# Mutating a minibinder against a MoaD/ThiS family protein

An arginine sits in a loop of this target, a MoaD/ThiS family protein from the Bacteroidota/Chlorobiota group, beside a strand surface bearing both hydrophobic and charged side chains.

Target sequence: MHIRFFGQVADLTGVTDLTVDHVPNTEKLLENILKQFPVLEHCTFKLAVNRQIIDRECNLTPTCEVAFLPPFAGG

Starting 74-residue minibinder: QSFKEKVEIFLKESYKVFEDLELTPANIRYLVNYFKGHLSNFSKKEIKLFVKVVKSEKLEGPFFNIIMEAVNQL

Co-folded model of the target and the binder:
Amino acid sequence: MHIRFFGQVADLTGVTDLTVDHVPNTEKLLENILKQFPVLEHCTFKLAVNRQIIDRECNLTPTCEVAFLPPFAGG
Amino acid sequence: QSFKEKVEIFLKESYKVFEDLELTPANIRYLVNYFKGHLSNFSKKEIKLFVKVVKSEKLEGPFFNIIMEAVNQL
């Protein structure tokens, strides 16, 4: 799987791109990412899976791309 | 850094976000709100300067339209 970080999320992680082993869903992905980048624990961000923003938990395929995007400023 | 330079840097970073998303109604709504949020911290003078810089960059198409929609909603 391929992970991309944008804006302030990339500033906090220090990387823009990351390749990780496949995980079955976004909940497990977030657990693993927070273990690797604890600085993100209190960071607000949006997720996009395969270039589409998601608003709920979703399943992940081995070939998917996940982007960590800046949140709406002010909401 | 000048205000123009800060705007140019912001536009470059924002274009990377724009480029990573499909142009669906939900993603366009995210992008409009992303720009509105950033611009809501600007004074009226700064908004005018921001629009001037955006137009000077000769941006056209969906990226430009999304920015100008956000400006129109302020």

Nothing was measured experimentally; all structures and binding effects are computed predictions. Each candidate was compared with the parent sequence, the best design up to that point. Mutations are always in the binder, and the partners they contact belong to the target.

## 1. Glu22→Met and Asn27→Gln

Loop residue Glu22 lay against target Arg51, sharing a backbone hydrogen bond. Asn27, in helix 2, hydrogen-bonded to Gln52 and the backbone of Arg51 and Ile53. The pair brought a large predicted loss and was dropped. No reliable pose emerged; perhaps the longer glutamine overshot those backbone groups.

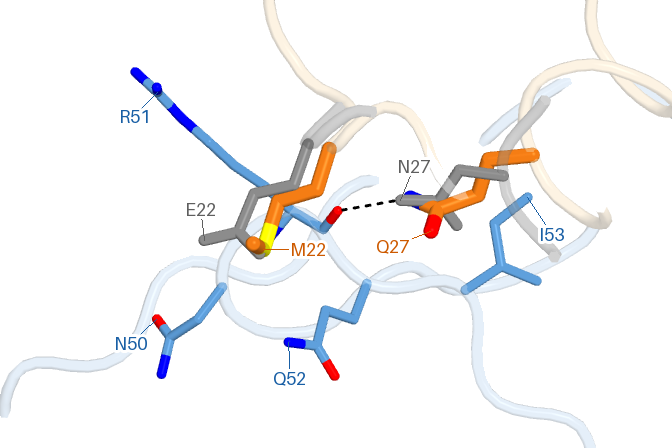
Asn27→Gln and Glu22→Met near target Arg51, Gln52 and Ile53, with old side chains gray, new ones orange and target residues blue. Dashes in these pictures mark polar contacts in a single prediction; the text follows the consensus of the predictions, so the two can differ.

## 2. Asp20→Met and Asn27→Tyr

Asp20, in helix 1, formed a salt bridge with target Arg4 and touched Phe6, while Asn27 held the target loop. The modelled interaction got far weaker, and the parent sequence stayed. Docking was uncertain, plausibly because methionine lacks the charge and tyrosine the compact amide.

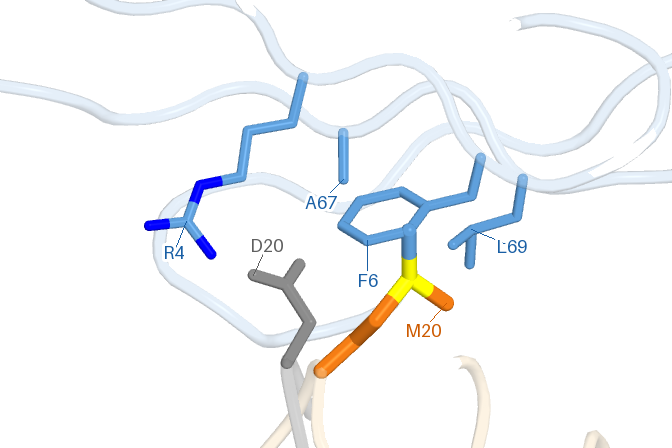
Asp20→Met beside target Arg4, Phe6, Ala67 and Leu69.

## 3. Glu22→Gln and Asn27→Val

Both original residues contacted target Arg51. Replacing them was predicted to diminish binding sharply, and neither mutation was kept. No convincing complex formed. Valine's side chain cannot hydrogen-bond, which points to position 27, although it was never mutated alone.

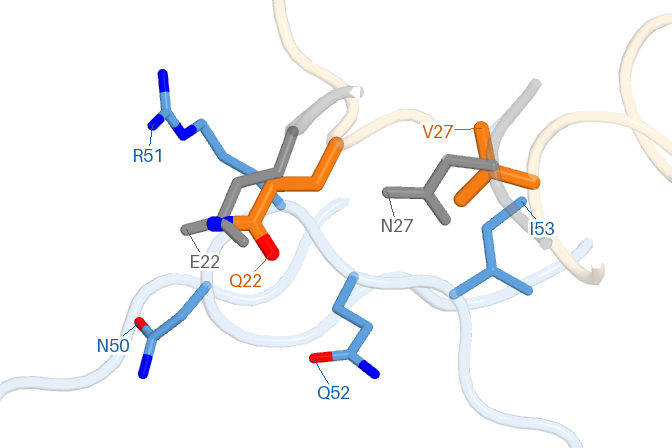
Asn27→Val and Glu22→Gln near target Arg51, Gln52 and Ile53.

## 4. Asp20→Glu

Asp20 paired with target Arg4 and touched Phe6, close to the like-charged Glu65. Lengthening it gave a predicted gain and a new parent sequence. Glutamate kept those relationships and also reached Ala67, although binder Leu21 lost contact with Arg51. The extra methylene probably improved packing without sacrificing the salt bridge.

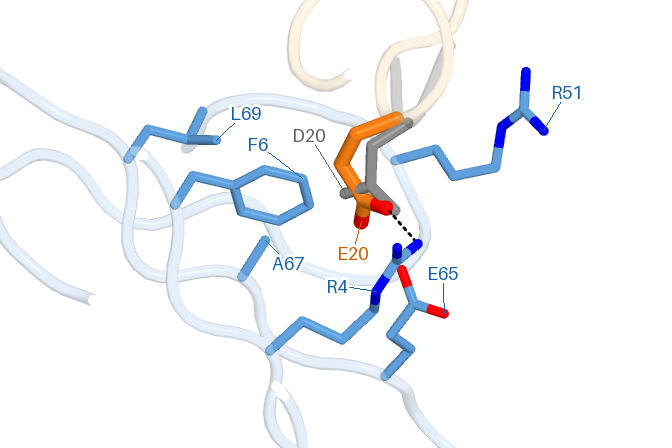
Asp20→Glu among target Arg4, Phe6, Glu65 and Ala67.

## 5. Ala26→Glu and Ser40→Asp

In helix 2, Ala26 only grazed target Gln52, and Ser40 had no lasting partner. The modelled interaction got stronger, so both mutations were carried forward. Glu26 hydrogen-bonded to Gln52 despite the nearby negative charge of Asp55. That bond may have helped, but Asp40, still without a partner, could also have contributed.

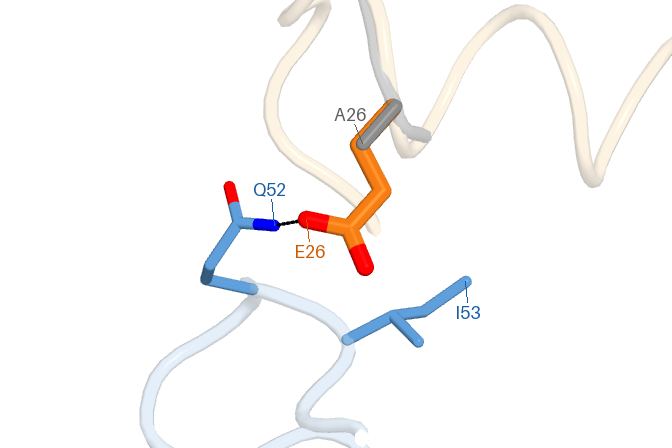
Ala26→Glu beside target Gln52 and Ile53.

## 6. Val17→Leu and Lys58→Pro

Val17, in helix 1, rested on target Phe6; Lys58 lay in a loop without steady target contact. This candidate was predicted to boost binding and became the parent sequence. Leu17 reached Pro70 as well as Phe6, suggesting better coverage of this hydrophobic patch. Pro58 gained no partner, though an indirect effect remained possible.

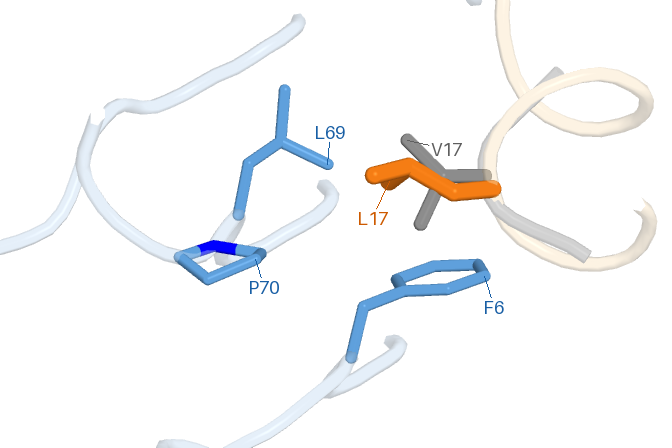
Val17→Leu near target Phe6, Leu69 and Pro70.

## 7. Glu20→His and Glu22→Lys

Glu20 bridged to target Arg4, touched Phe6 and Ala67, and by now made a backbone hydrogen bond to Arg51, Glu22's partner. Predicted binding hardly moved, leaving the parent sequence in place. His20 lost the salt bridge but lay against Phe6, Arg51, Glu65 and Ala67, and relief of repulsion with Glu65 may have compensated. Lys22 preserved its backbone bond.

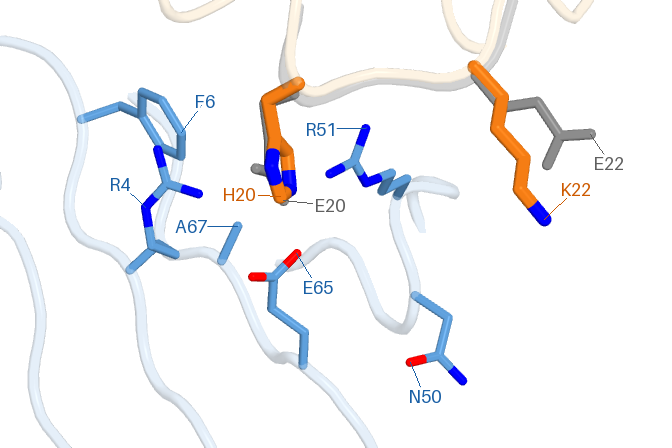
Glu20→His and Glu22→Lys near target Arg4, Phe6, Arg51 and Glu65.

## 8. Leu17→Phe and Leu21→Val

Leu17 covered target Phe6 and Pro70, while Leu21, in the loop after helix 1, rested on Ile53 and Leu69. A large predicted loss followed, and the candidate was discarded. Its placement was unreliable. Phenylalanine may have been too bulky, or valine too short and branched too near the backbone.

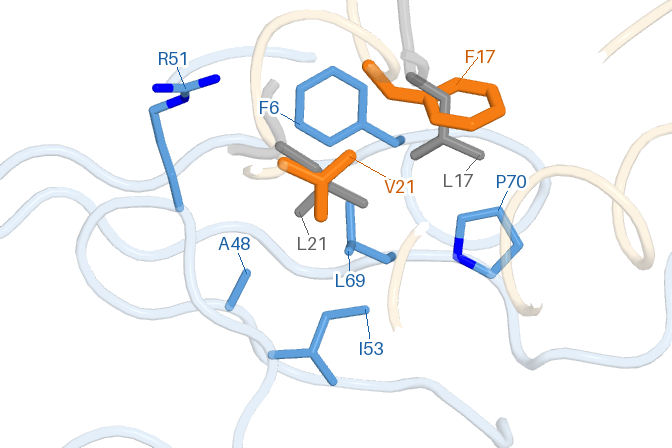
Leu21→Val and Leu17→Phe near target Phe6, Ile53, Leu69 and Pro70.

## 9. Leu17→Met and Glu22→Ser

Leu17 sat on target Phe6 and Pro70, and Glu22 on Arg51. The modelled interaction was essentially unchanged, so the parent sequence stood. Flexible Met17 kept both partners and added Leu69. Ser22 retained the backbone bond, which apparently did not require a particular side chain.

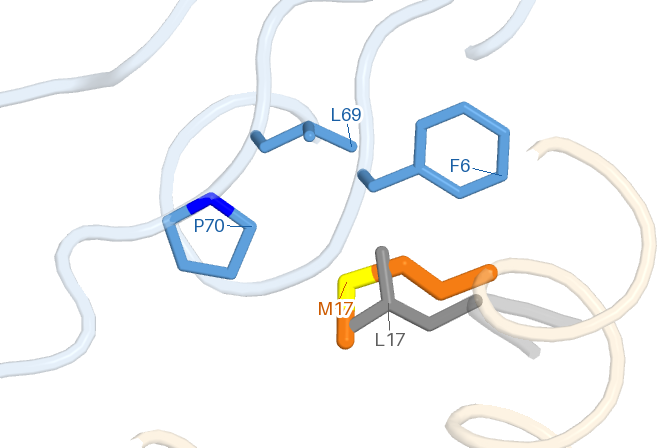
Leu17→Met beside target Phe6, Leu69 and Pro70.

## 10. Glu19→Asp and Glu69→Lys

Glu19, in helix 1, made a backbone hydrogen bond to target Arg51; binder Glu69, in helix 4, had no regular partner. Together the mutations were predicted to strengthen binding, and both were retained. Asp19 only brushed Arg51 and Lys69 found no partner, while binder Lys16 and Thr24 settled against Phe6 and Gln52, respectively. The mutated residues' own contacts did not explain the gain.

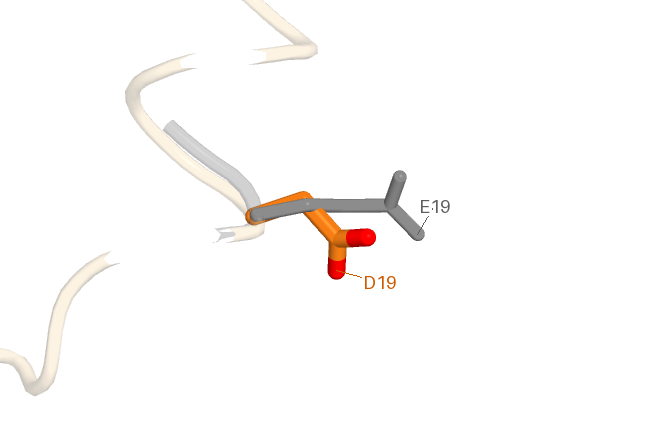
Glu19→Asp, with no target residue close enough to be drawn.

## 11. Asp19→Glu and Glu22→Ala

Asp19 skimmed target Arg51, with which Glu22 now also formed a salt bridge. There was no appreciable predicted change, and neither mutation was adopted. Glu19 remained marginal. Ala22 lost the bridge but kept the packing and backbone bond, suggesting that the main chain mattered most here.

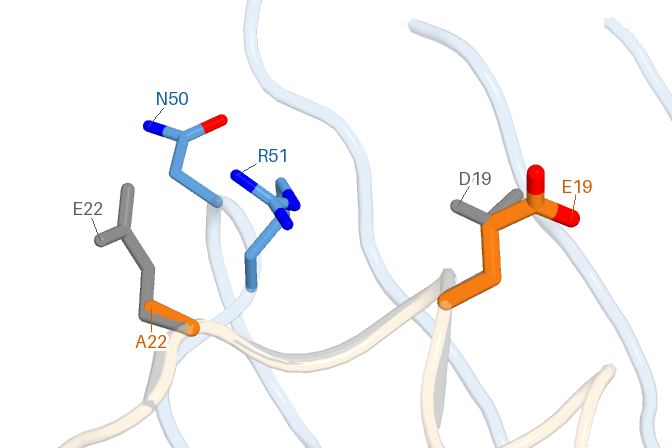
Glu22→Ala and Asp19→Glu near target Asn50 and Arg51.

## 12. Leu21→Ile

Leu21 lay against target Ile53 and Leu69. Its isomer was predicted to weaken binding severely and was rejected. Ile21 kept Ile53 and gained a backbone bond to Arg51 but lost Leu69, while binder Thr24 and Glu26 lost their hydrogen bonds to Gln52. Branching at the β-carbon probably displaced the loop, which would also fit the earlier valine result.

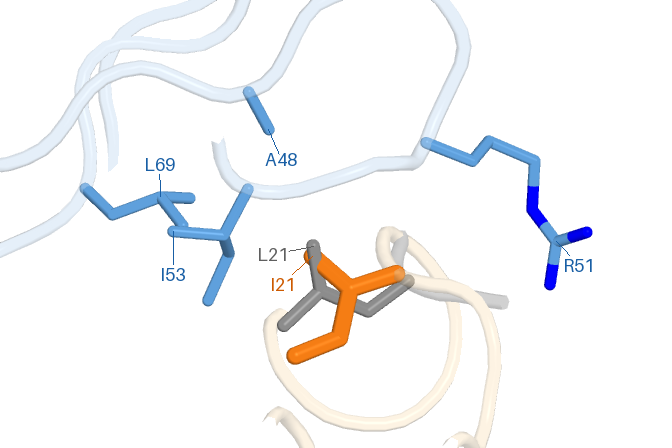
Leu21→Ile among target Ala48, Arg51, Ile53 and Leu69.

## 13. Glu20→Tyr and Glu26→Lys

Glu20 supplied the bridge to target Arg4; Glu26 bonded to Gln52 and touched Ile53 near Asp55. The modelled interaction got weaker, and the parent sequence remained. Tyr20 packed broadly and hydrogen-bonded to Glu65, and Lys26 paired with Asp55. These contacts apparently failed to offset losing the Arg4 bridge, the Gln52 bond and the packing of binder Lys16 and Thr24.

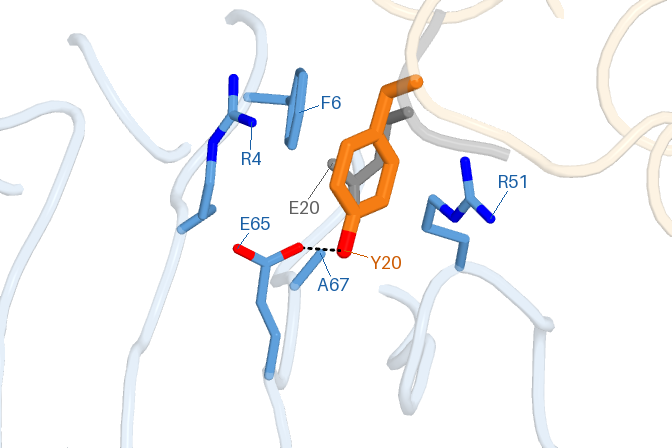
Glu20→Tyr near target Arg4, Phe6, Arg51 and Glu65.

## 14. Asp19→Glu and Glu26→Ile

Asp19 scarcely reached target Arg51, whereas Glu26 engaged Gln52 and Ile53. Predicted binding stayed about level, and the candidate was set aside. Glu19 was again marginal, and Ile26 touched only Ile53. Shedding the repulsion with Asp55 may have balanced the lost hydrogen bond.

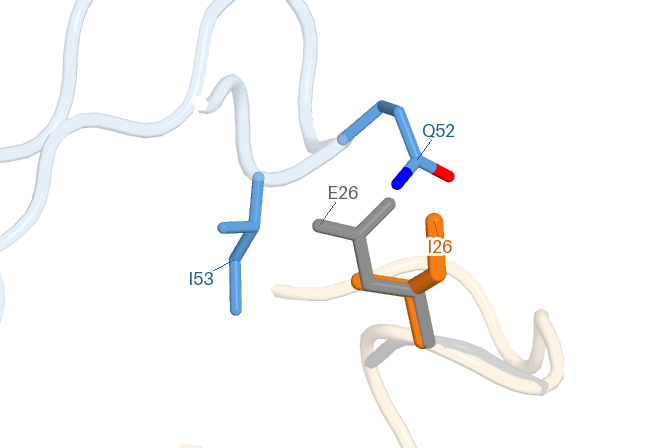
Glu26→Ile beside target Gln52 and Ile53.

## 15. Glu20→Lys and Leu21→Tyr

Glu20 paired with target Arg4, and Leu21 fitted against Ile53 and Leu69. The predicted loss was large, so the parent sequence was kept. No dependable pose was found. Lysine may have been repelled by Arg4, and tyrosine may have overfilled the leucine's space.

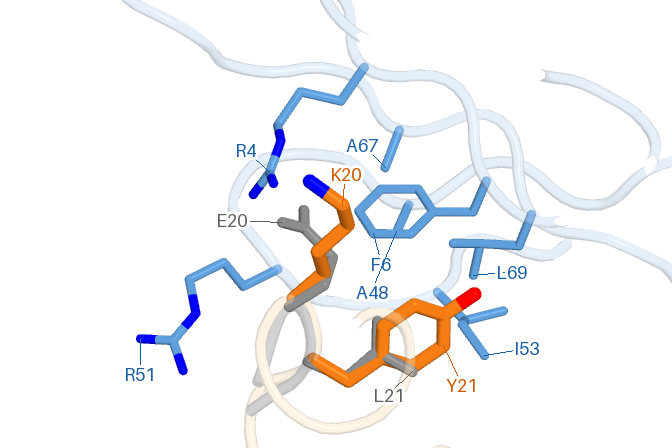
Glu20→Lys and Leu21→Tyr laid onto the earlier design's pose, near target Arg4, Ile53 and Leu69.

## 16. Glu26→Lys and Pro62→Lys

Glu26 contacted target Gln52 and Ile53; Pro62, in helix 4, had no stable partner. These mutations were predicted to diminish binding and were not kept. Lys26 bridged to Asp55 and bonded to the Ile53 backbone, but lost Gln52, against which binder Thr24 and Asn27 also stopped packing. Lysine may have drawn the binder away from Gln52, though Lys62 could share responsibility.

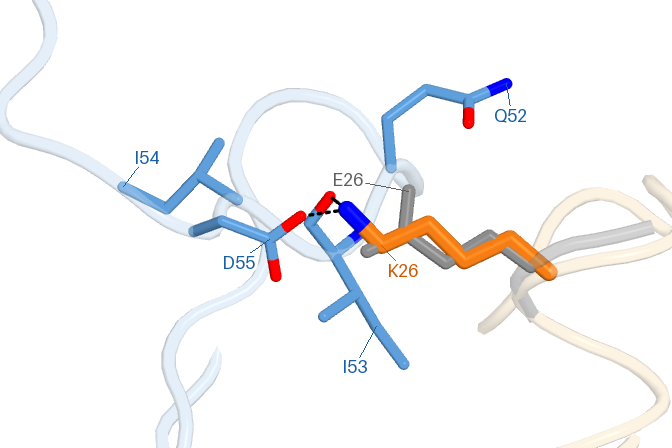
Glu26→Lys near target Gln52, Ile53 and Asp55.

## What this target wants from a binder

Candidate 10 was the best overall, with a confidently modelled interface and a large predicted gain over the start. It carried Val17→Leu, Glu19→Asp, Asp20→Glu, Ala26→Glu, Ser40→Asp, Lys58→Pro and Glu69→Lys.

Final sequence: QSFKEKVEIFLKESYKLFDELELTPENIRYLVNYFKGHLDNFSKKEIKLFVKVVKSEPLEGPFFNIIMKAVNQL

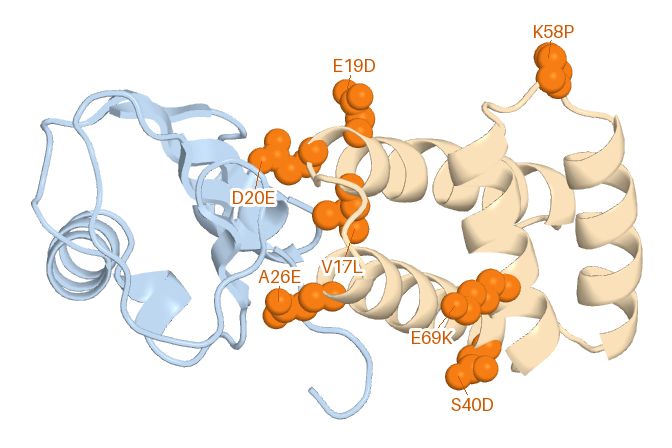
The final complex, with the target pale blue, the binder pale orange and side chains differing from the start as orange spheres.

The predictions favor leucine at binder position 21, against target Ile53 and Leu69, and leucine or methionine at 17, over Phe6 and Pro70. At 20, they prefer glutamate to aspartate for pairing with Arg4, with histidine apparently tolerated. Along the target loop, they favor Asn27's hydrogen bonds, a backbone bond from position 22 to Arg51 with considerable side-chain freedom, and glutamate or isoleucine at 26. Binder Tyr30, Asn33 and Tyr34 covered the region around target Pro70 and Phe72 but were never varied.

The clearest thing to avoid is β-branching at 21. Replacing Asn27, or introducing Phe17, Met20, Tyr20, Lys20, Tyr21 or Lys26, also accompanied predicted losses, though always alongside another mutation.